The target is a nucleotidyltransferase domain-containing protein from the DPANN group.

Target sequence: MQSKLIAFAMDFTSFLIQKLKDKSAVRNIILFGSTARGEAEKESDVDIFIDVVKESSKLEEEIKKILENYYVSAKYKNYWKALGMENELNLTIGKLSRWKELESSIVSNGLLLFGKFKPIIKDGRHEVFFVWENVKPNSQRVLFNKQLFGYKQGEKFYQGLMQKFGGEKLGKGCIVVPLEHARIFQDLFKKYRLNVKMKKGLFY

Starting nanobody, numbered sequentially along the chain: QVQLVESGGALVQPGGSLRLSCAASGFTVSLHRMRWYRQAPGKEREWVAGMSNVPARTSYEDSVKGRFTISRDDARNTVYLQMNSLKPEDTAVYYCNVYVLREYWGQGTQVTVSS

Modelled complex:
Amino acid sequence: MQSKLIAFAMDFTSFLIQKLKDKSAVRNIILFGSTARGEAEKESDVDIFIDVVKESSKLEEEIKKILENYYVSAKYKNYWKALGMENELNLTIGKLSRWKELESSIVSNGLLLFGKFKPIIKDGRHEVFFVWENVKPNSQRVLFNKQLFGYKQGEKFYQGLMQKFGGEKLGKGCIVVPLEHARIFQDLFKKYRLNVKMKKGLFY
Amino acid sequence: QVQLVESGGALVQPGGSLRLSCAASGFTVSLHRMRWYRQAPGKEREWVAGMSNVPARTSYEDSVKGRFTISRDDARNTVYLQMNSLKPEDTAVYYCNVYVLREYWGQGTQVTVSS
């Protein structure tokens, strides 16, 4: 019973995605309820949540029309109807975030029929690694180091790019900086004609 | 924020007619199975009528077949129960019901059939 109902929901999902004018309007299509939990009975409804980017009466009417067309389509009539399918598709259309108390239930018990798996990366930061070899000649290395890392003269500390723009030294000839400030550091490396290896990353 | 609000309950004589309304918000009635239930004093709530979403198929409890008609107005997002040939045993609080991620009920509307 459950696998037949899951296949039915998948078949409608395929039809819906094929017929939508703008597929990007839909983020996820999620099977939930008794079918997703393996508790469905012969007369159980098949509950589908259509997670949309932006709520729209036009989109809702389009999806309703597609559902109407599905039930008169060859896909439905020649297979599901012929098999005596009595279960019906219940569609909830909206932004998943507006259904807070149900969002966690859908996430833990729902079956994703359409959409991308996207791990949640909260507080992730885009940063850039710069790696270079020793600056030559030594006189230019002293000037470069002062501009990058700052220097002390008497009792006063003069800030370098690292302090001003949130860089972190990871080792000899290796720093990591926020992506938004990467160009400022690249300009310094260019001034000193350094061969710099660059890697971008997402840190969390 | 699914909400169901029933109205139209009244006192009527046996043989009379009454139309109940269930105004819905927070979901689209034509995309969900809608149901009417009733509860007489001292009794458990019992199913009365249902309407599938698409195609719109109706079903009825045996004791109301031929007397009650469920319908809906998609433009007004409202479900109706037309009750004809009312009998004293139809006296109950009538409830509208839907399952949208979980079960929701209205507050009910009282129907009383008495001479």

All structures and binding effects are computed rather than measured.

The first step makes two binder replacements, S30E in CDR1 and L101R in CDR3. Predicted binding suffers greatly. In the starting design, S30 hydrogen-bonds to target K64, and L101 rests against target F32, W99 and L102. The variant has no reliable pose. A charge in that hydrophobic patch is a plausible cause, although S30E may contribute.

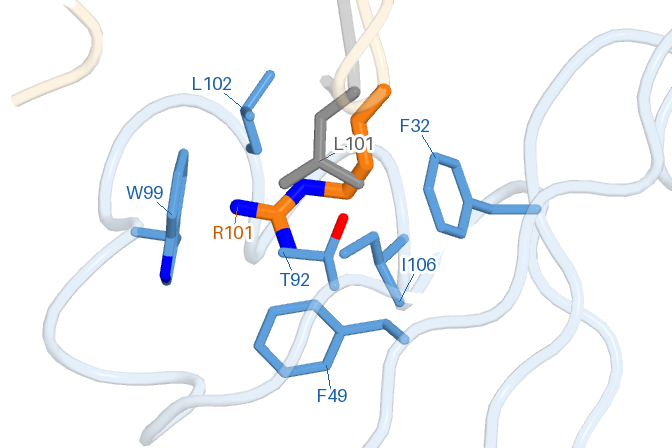
L101R, laid onto the starting pose, is shown with the old side chain gray, the new one orange, and target residues including F32, W99 and L102 blue. Dashes in these pictures mark polar contacts in a single prediction; the discussion ignores those that don't recur across predictions.

The next step pairs S30N with L31P in CDR1. Predicted affinity declines sharply from the incumbent, still the starting design. Binder L31 touches target K64, L91 and I93 and shares a backbone hydrogen bond with L91. Proline lacks an amide hydrogen and restricts the backbone, which may explain why the variant cannot be placed with confidence.

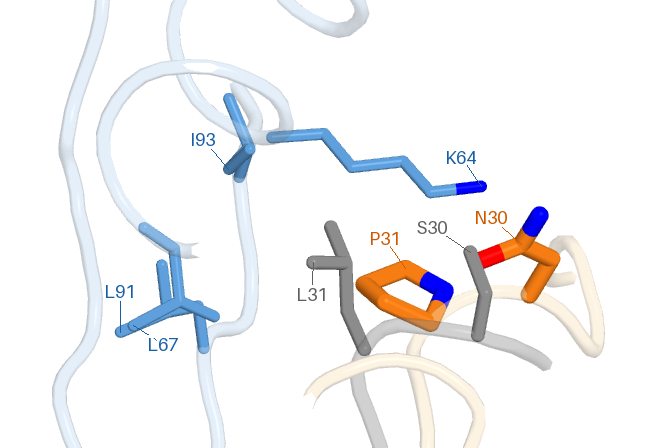
L31P and S30N are shown with target K64, L67, L91 and I93.

With R33P in CDR1 and N53D in CDR2, the binder is predicted to bind far less tightly. R33 forms salt bridges with target D45 and E88, while N53 hydrogen-bonds to target E88, L89 and N90. No dependable pose emerges. Removing a positive charge and adding a negative one probably suits this acidic surface poorly.

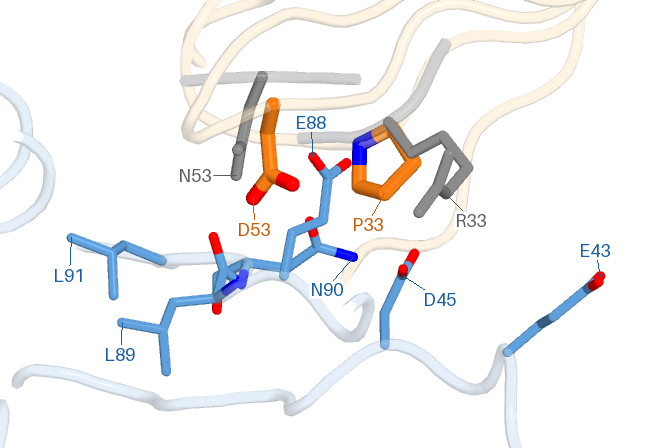
N53D and R33P are laid onto the earlier pose beside target D45, E88, L89 and N90.

The variant with H32L in CDR1 and L101F in CDR3 is predicted to bind better and becomes the incumbent. Binder L32 keeps histidine's contact with target N90 but gives up hydrogen bonds to target L91 and T92. Binder F101 meets target L102 and S105, where leucine met F32, W99 and L102. The contacts do not readily explain the gain, and neither replacement is isolated.

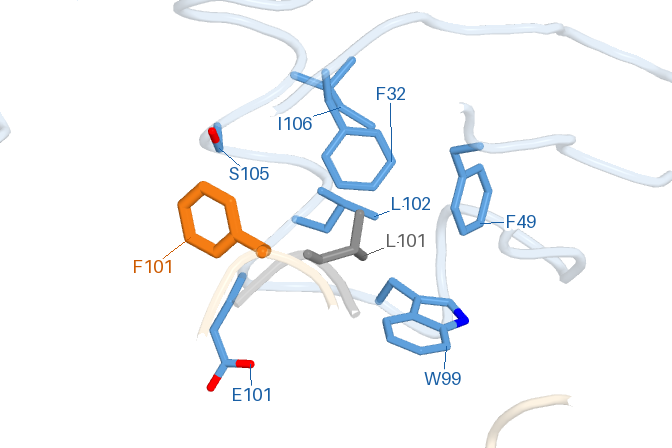
L101F is shown with target F32, W99, L102 and S105.

For R33I and R35Q in CDR1, the computed binding call is a large loss. The incumbent's R33 bridges to target D45 and E88, whereas its R35 only grazes D45. The variant's placement is uncertain, but losing the R33 salt bridges seems the likelier cost.

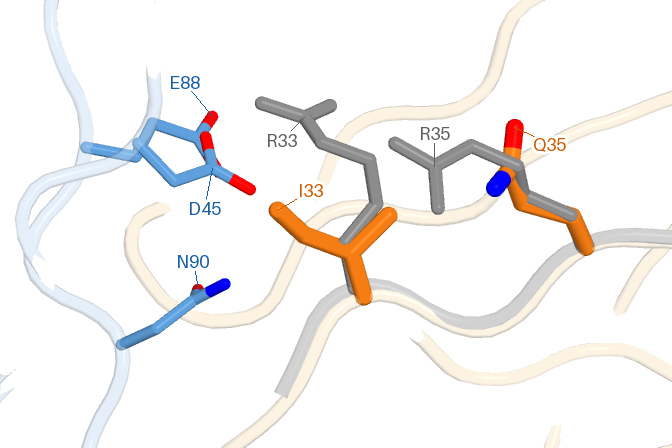
R33I and R35Q are overlaid on the earlier pose near target D45, E88 and N90.

The variant with L31V and R33Y is predicted to perform far worse than the incumbent. Valine shortens the side chain that reaches target K64, L91 and I93, and tyrosine cannot form arginine's salt bridges. Without a trustworthy pose, either could be responsible.

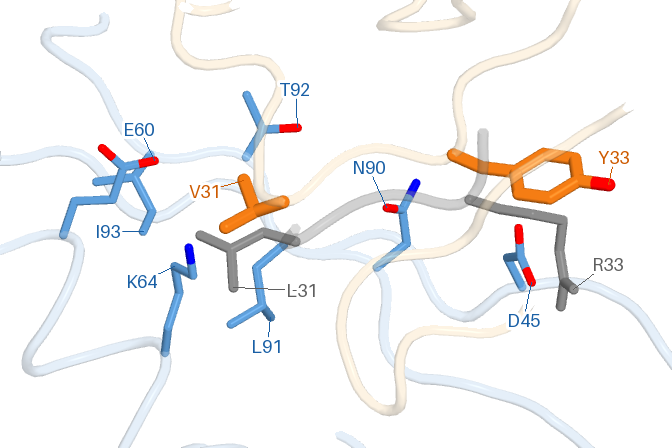
L31V and R33Y are shown with target D45, K64, L91 and I93.

When R33Y is paired instead with N53R, modelled binding suffers severely. N53 hydrogen-bonds to target N90 and the L89 backbone in the incumbent, and the variant finds no convincing pose. The pair preserves net charge, suggesting that positive charge alone is insufficient without the appropriate position and fit.

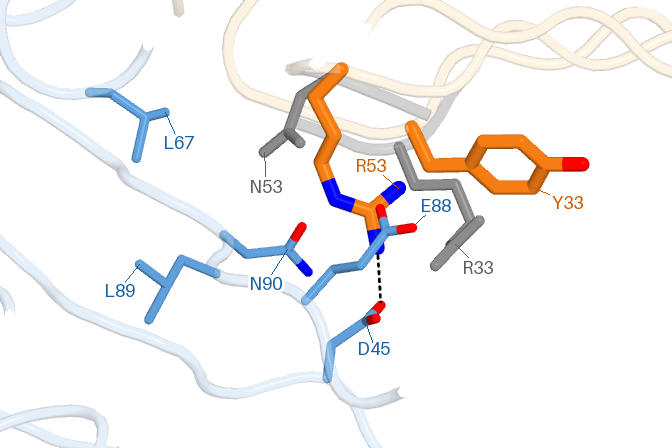
N53R and R33Y are shown with target D45, E88, L89 and N90.

The next step combines R35F with the reversion F101L. Predicted affinity falls below the incumbent's. Binder F35 makes no lasting contact, while L101 touches target E101 as well as L102 and S105. Target E88 loses bonds to binder S52 and R57 but gains contacts with binder R33 and N53. The decline fits a preference for phenylalanine at 101 without proving it.

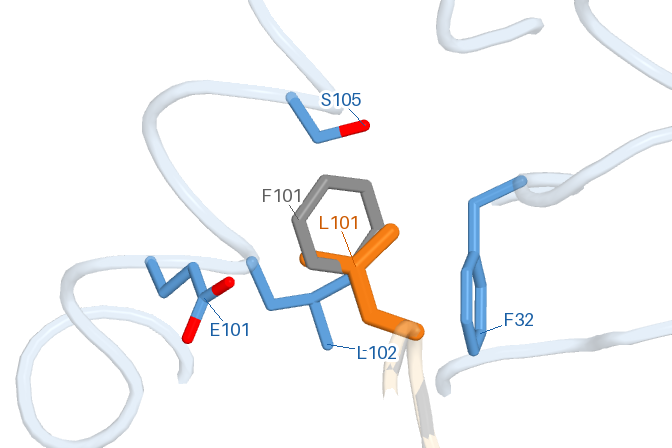
F101L is shown with target F32, E101, L102 and S105.

With P55R in CDR2, the binder is predicted to bind far more tightly, and the replacement is carried forward. Proline only lies against target Y71. Arginine keeps that contact and adds a hydrogen bond to target Y76 and a salt bridge to E88, which binder R33 relinquishes. Its long, positively tipped side chain appears well matched to a site that is both aromatic and acidic.

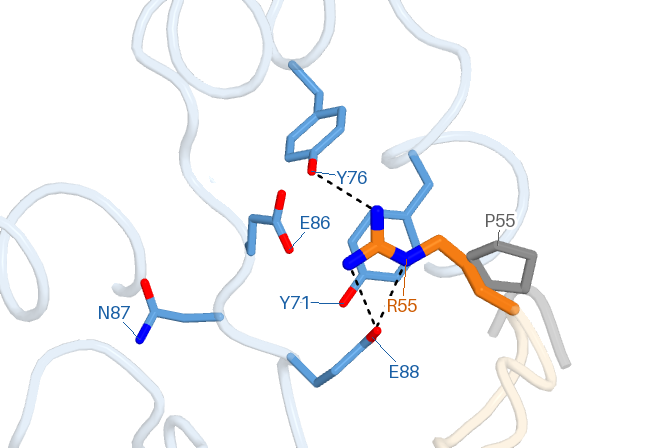
P55R is shown with target Y71, Y76, E86, N87 and E88.

The V54A variant, altered in CDR2, is predicted to bind worse. Valine spans target K64, L67, E68 and Y71, whereas alanine reaches only L67. Binder Y99 also loses contact with target D47. Reduced packing against the target helix is the likely cost.

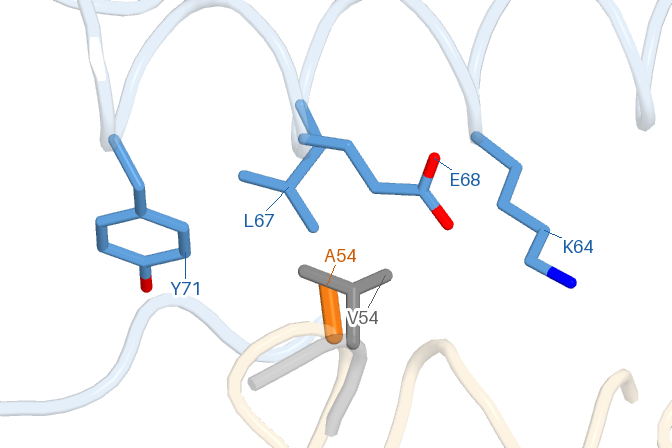
V54A is shown with target K64, L67, E68 and Y71.

For S52T and N53G in CDR2, the computed call is a gain, and both enter the incumbent. Threonine sits against target E88 as serine did, while glycine gives up asparagine's hydrogen bonds to target E88 and L89. Binder R55 gains a bond to the target's N87 backbone, and binder T28 and L31 settle against target E60, though binder S30 and L32 lose some packing. Glycine may let the loop seat better, but its effect is not separable from threonine's.

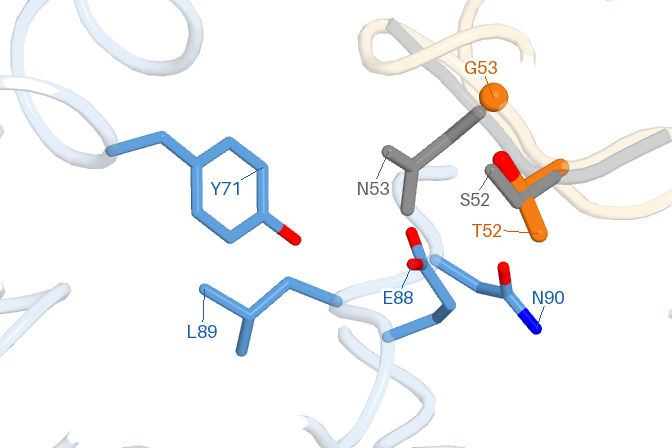
N53G and S52T are shown with target Y71, E88, L89 and N90.

The R102K variant, altered in CDR3, is predicted to perform on par with the incumbent and is not kept. Arginine forms a salt bridge with target E101, whereas lysine merely brushes target L102. That bridge therefore seems to contribute little.

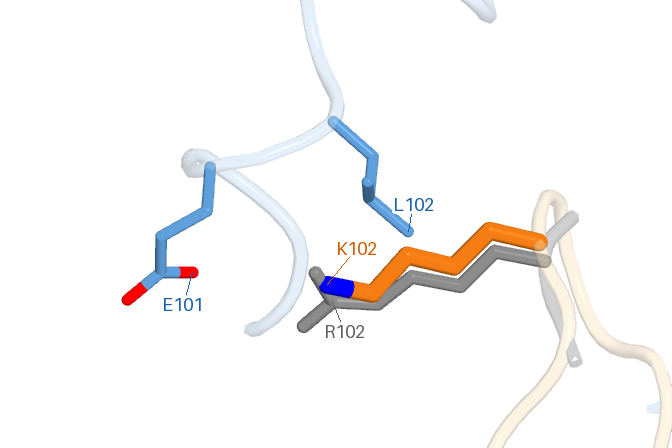
R102K is shown with target E101 and L102.

As for T28N in CDR1, predicted binding is essentially unaffected, and the incumbent stands. Both side chains touch and hydrogen-bond to target E60, so either small polar residue apparently serves.

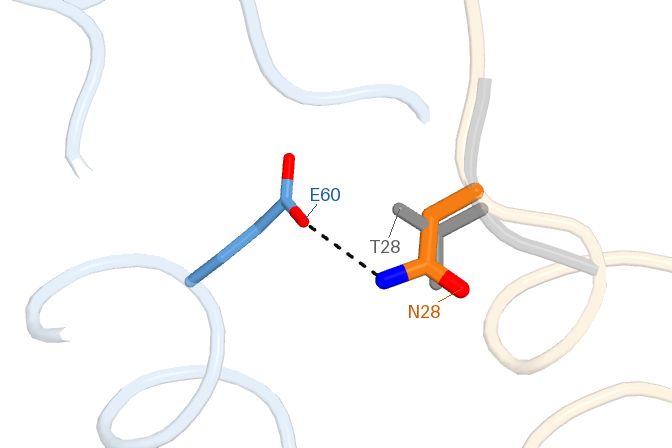
T28N is shown with target E60.

The next step joins R33S to R55L. Modelled affinity declines from the incumbent. Serine reduces the salt bridge with target D45 to a hydrogen bond. Leucine still contacts target Y71 and E88, but loses the E88 salt bridge and hydrogen bonds to target Y76, E86 and N87. Both remove a positive charge facing an acid, which probably underlies the decline.

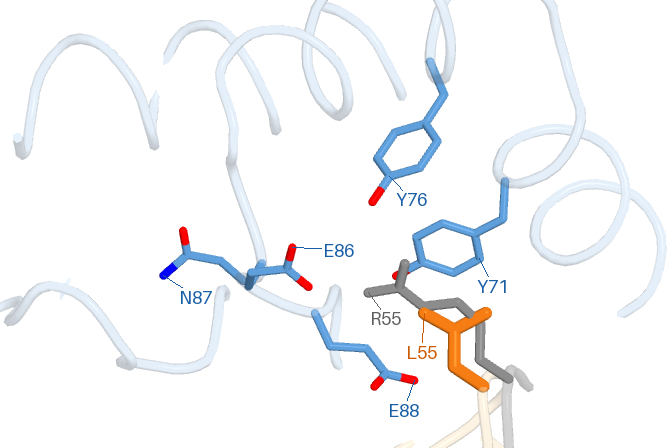
R55L is shown with target Y71, Y76, E86, N87 and E88.

With S30W and R55F, the binder is expected to bind much less tightly. Tryptophan trades serine's hydrogen bond to target K64 for packing against K64 and E68. Phenylalanine, like leucine, contacts target Y71 and E88 without arginine's polar network, and binder R33 loses its backbone bond to target N90. Aromatic bulk appears a poor substitute for these polar contacts.

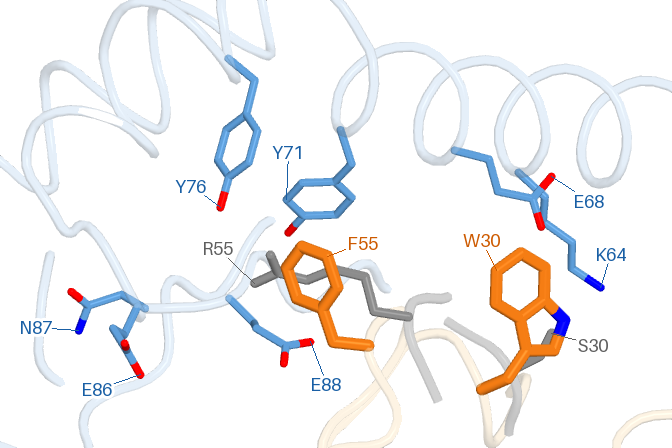
R55F and S30W are shown with target K64, E68, Y71, Y76 and E88.

The variant with L32Y and V54H is predicted to bind far worse. In the incumbent, L32 lies against target N90, and V54 against target L67, E68 and Y71. The larger, more polar rings may crowd these sites, although no reliable pose is available to show it.

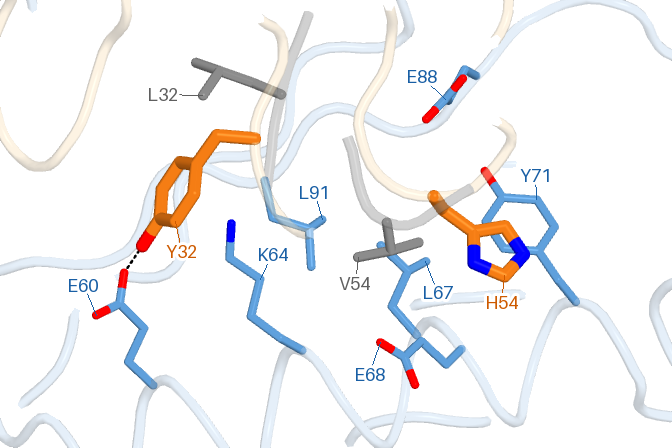
V54H and L32Y are shown with target L67, E68, Y71 and L91.

For G26S and R35H in CDR1, the computed call is no change, and neither is kept. Binder position 26 skims target W99 before and after, and histidine loses arginine's marginal contact with target D45. Binder T28 and L31 also lose packing against target E60 at no evident cost. Both replaced positions appear peripheral.

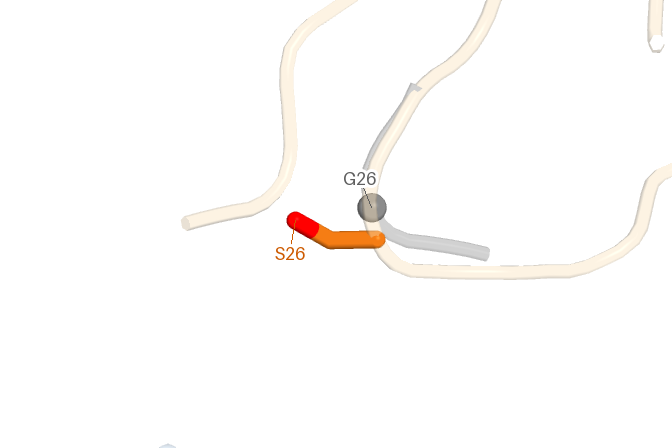
G26S is shown with no target residue close enough to draw.

The best design carries H32L, S52T, N53G, P55R and L101F, and is predicted to bind far better than the starting nanobody.

Final sequence: QVQLVESGGALVQPGGSLRLSCAASGFTVSLLRMRWYRQAPGKEREWVAGMTGVRARTSYEDSVKGRFTISRDDARNTVYLQMNSLKPEDTAVYYCNVYVFREYWGQGTQVTVSS

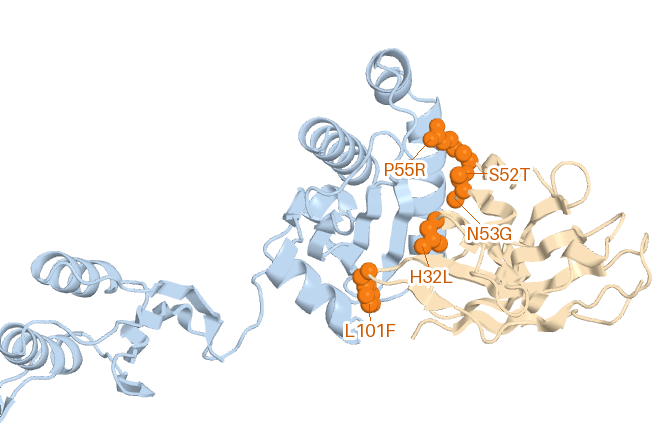
The final complex is shown with the target pale blue, the binder pale orange, and side chains that differ from the start as orange spheres.

The predictions favor a binder that places positive charge precisely against the target's acidic loops and supports it with hydrophobic packing. The clearest preference is arginine at binder position 55, reaching target Y71, Y76 and E88. Valine at 54 fits the target helix better than alanine. Arginine at 33, facing target D45, and leucine at 31, pairing with the target strand at L91, also appear to carry the interface, although each is replaced only alongside another residue.

Paired gains support binder L32 with F101, whose ring finally lies against target F32, W99 and L102, and binder T52 with G53. Binder positions 26, 28, 35 and 102 tolerate the modest replacements G26S, T28N, R35H and R102K. The predictions disfavor shrinking binder V54 and, on the evidence of paired replacements, removing the charge at 33 or 55, proline at 31 or 33, charge at 101, and bulky rings at 30 or 54 or tyrosine at 32.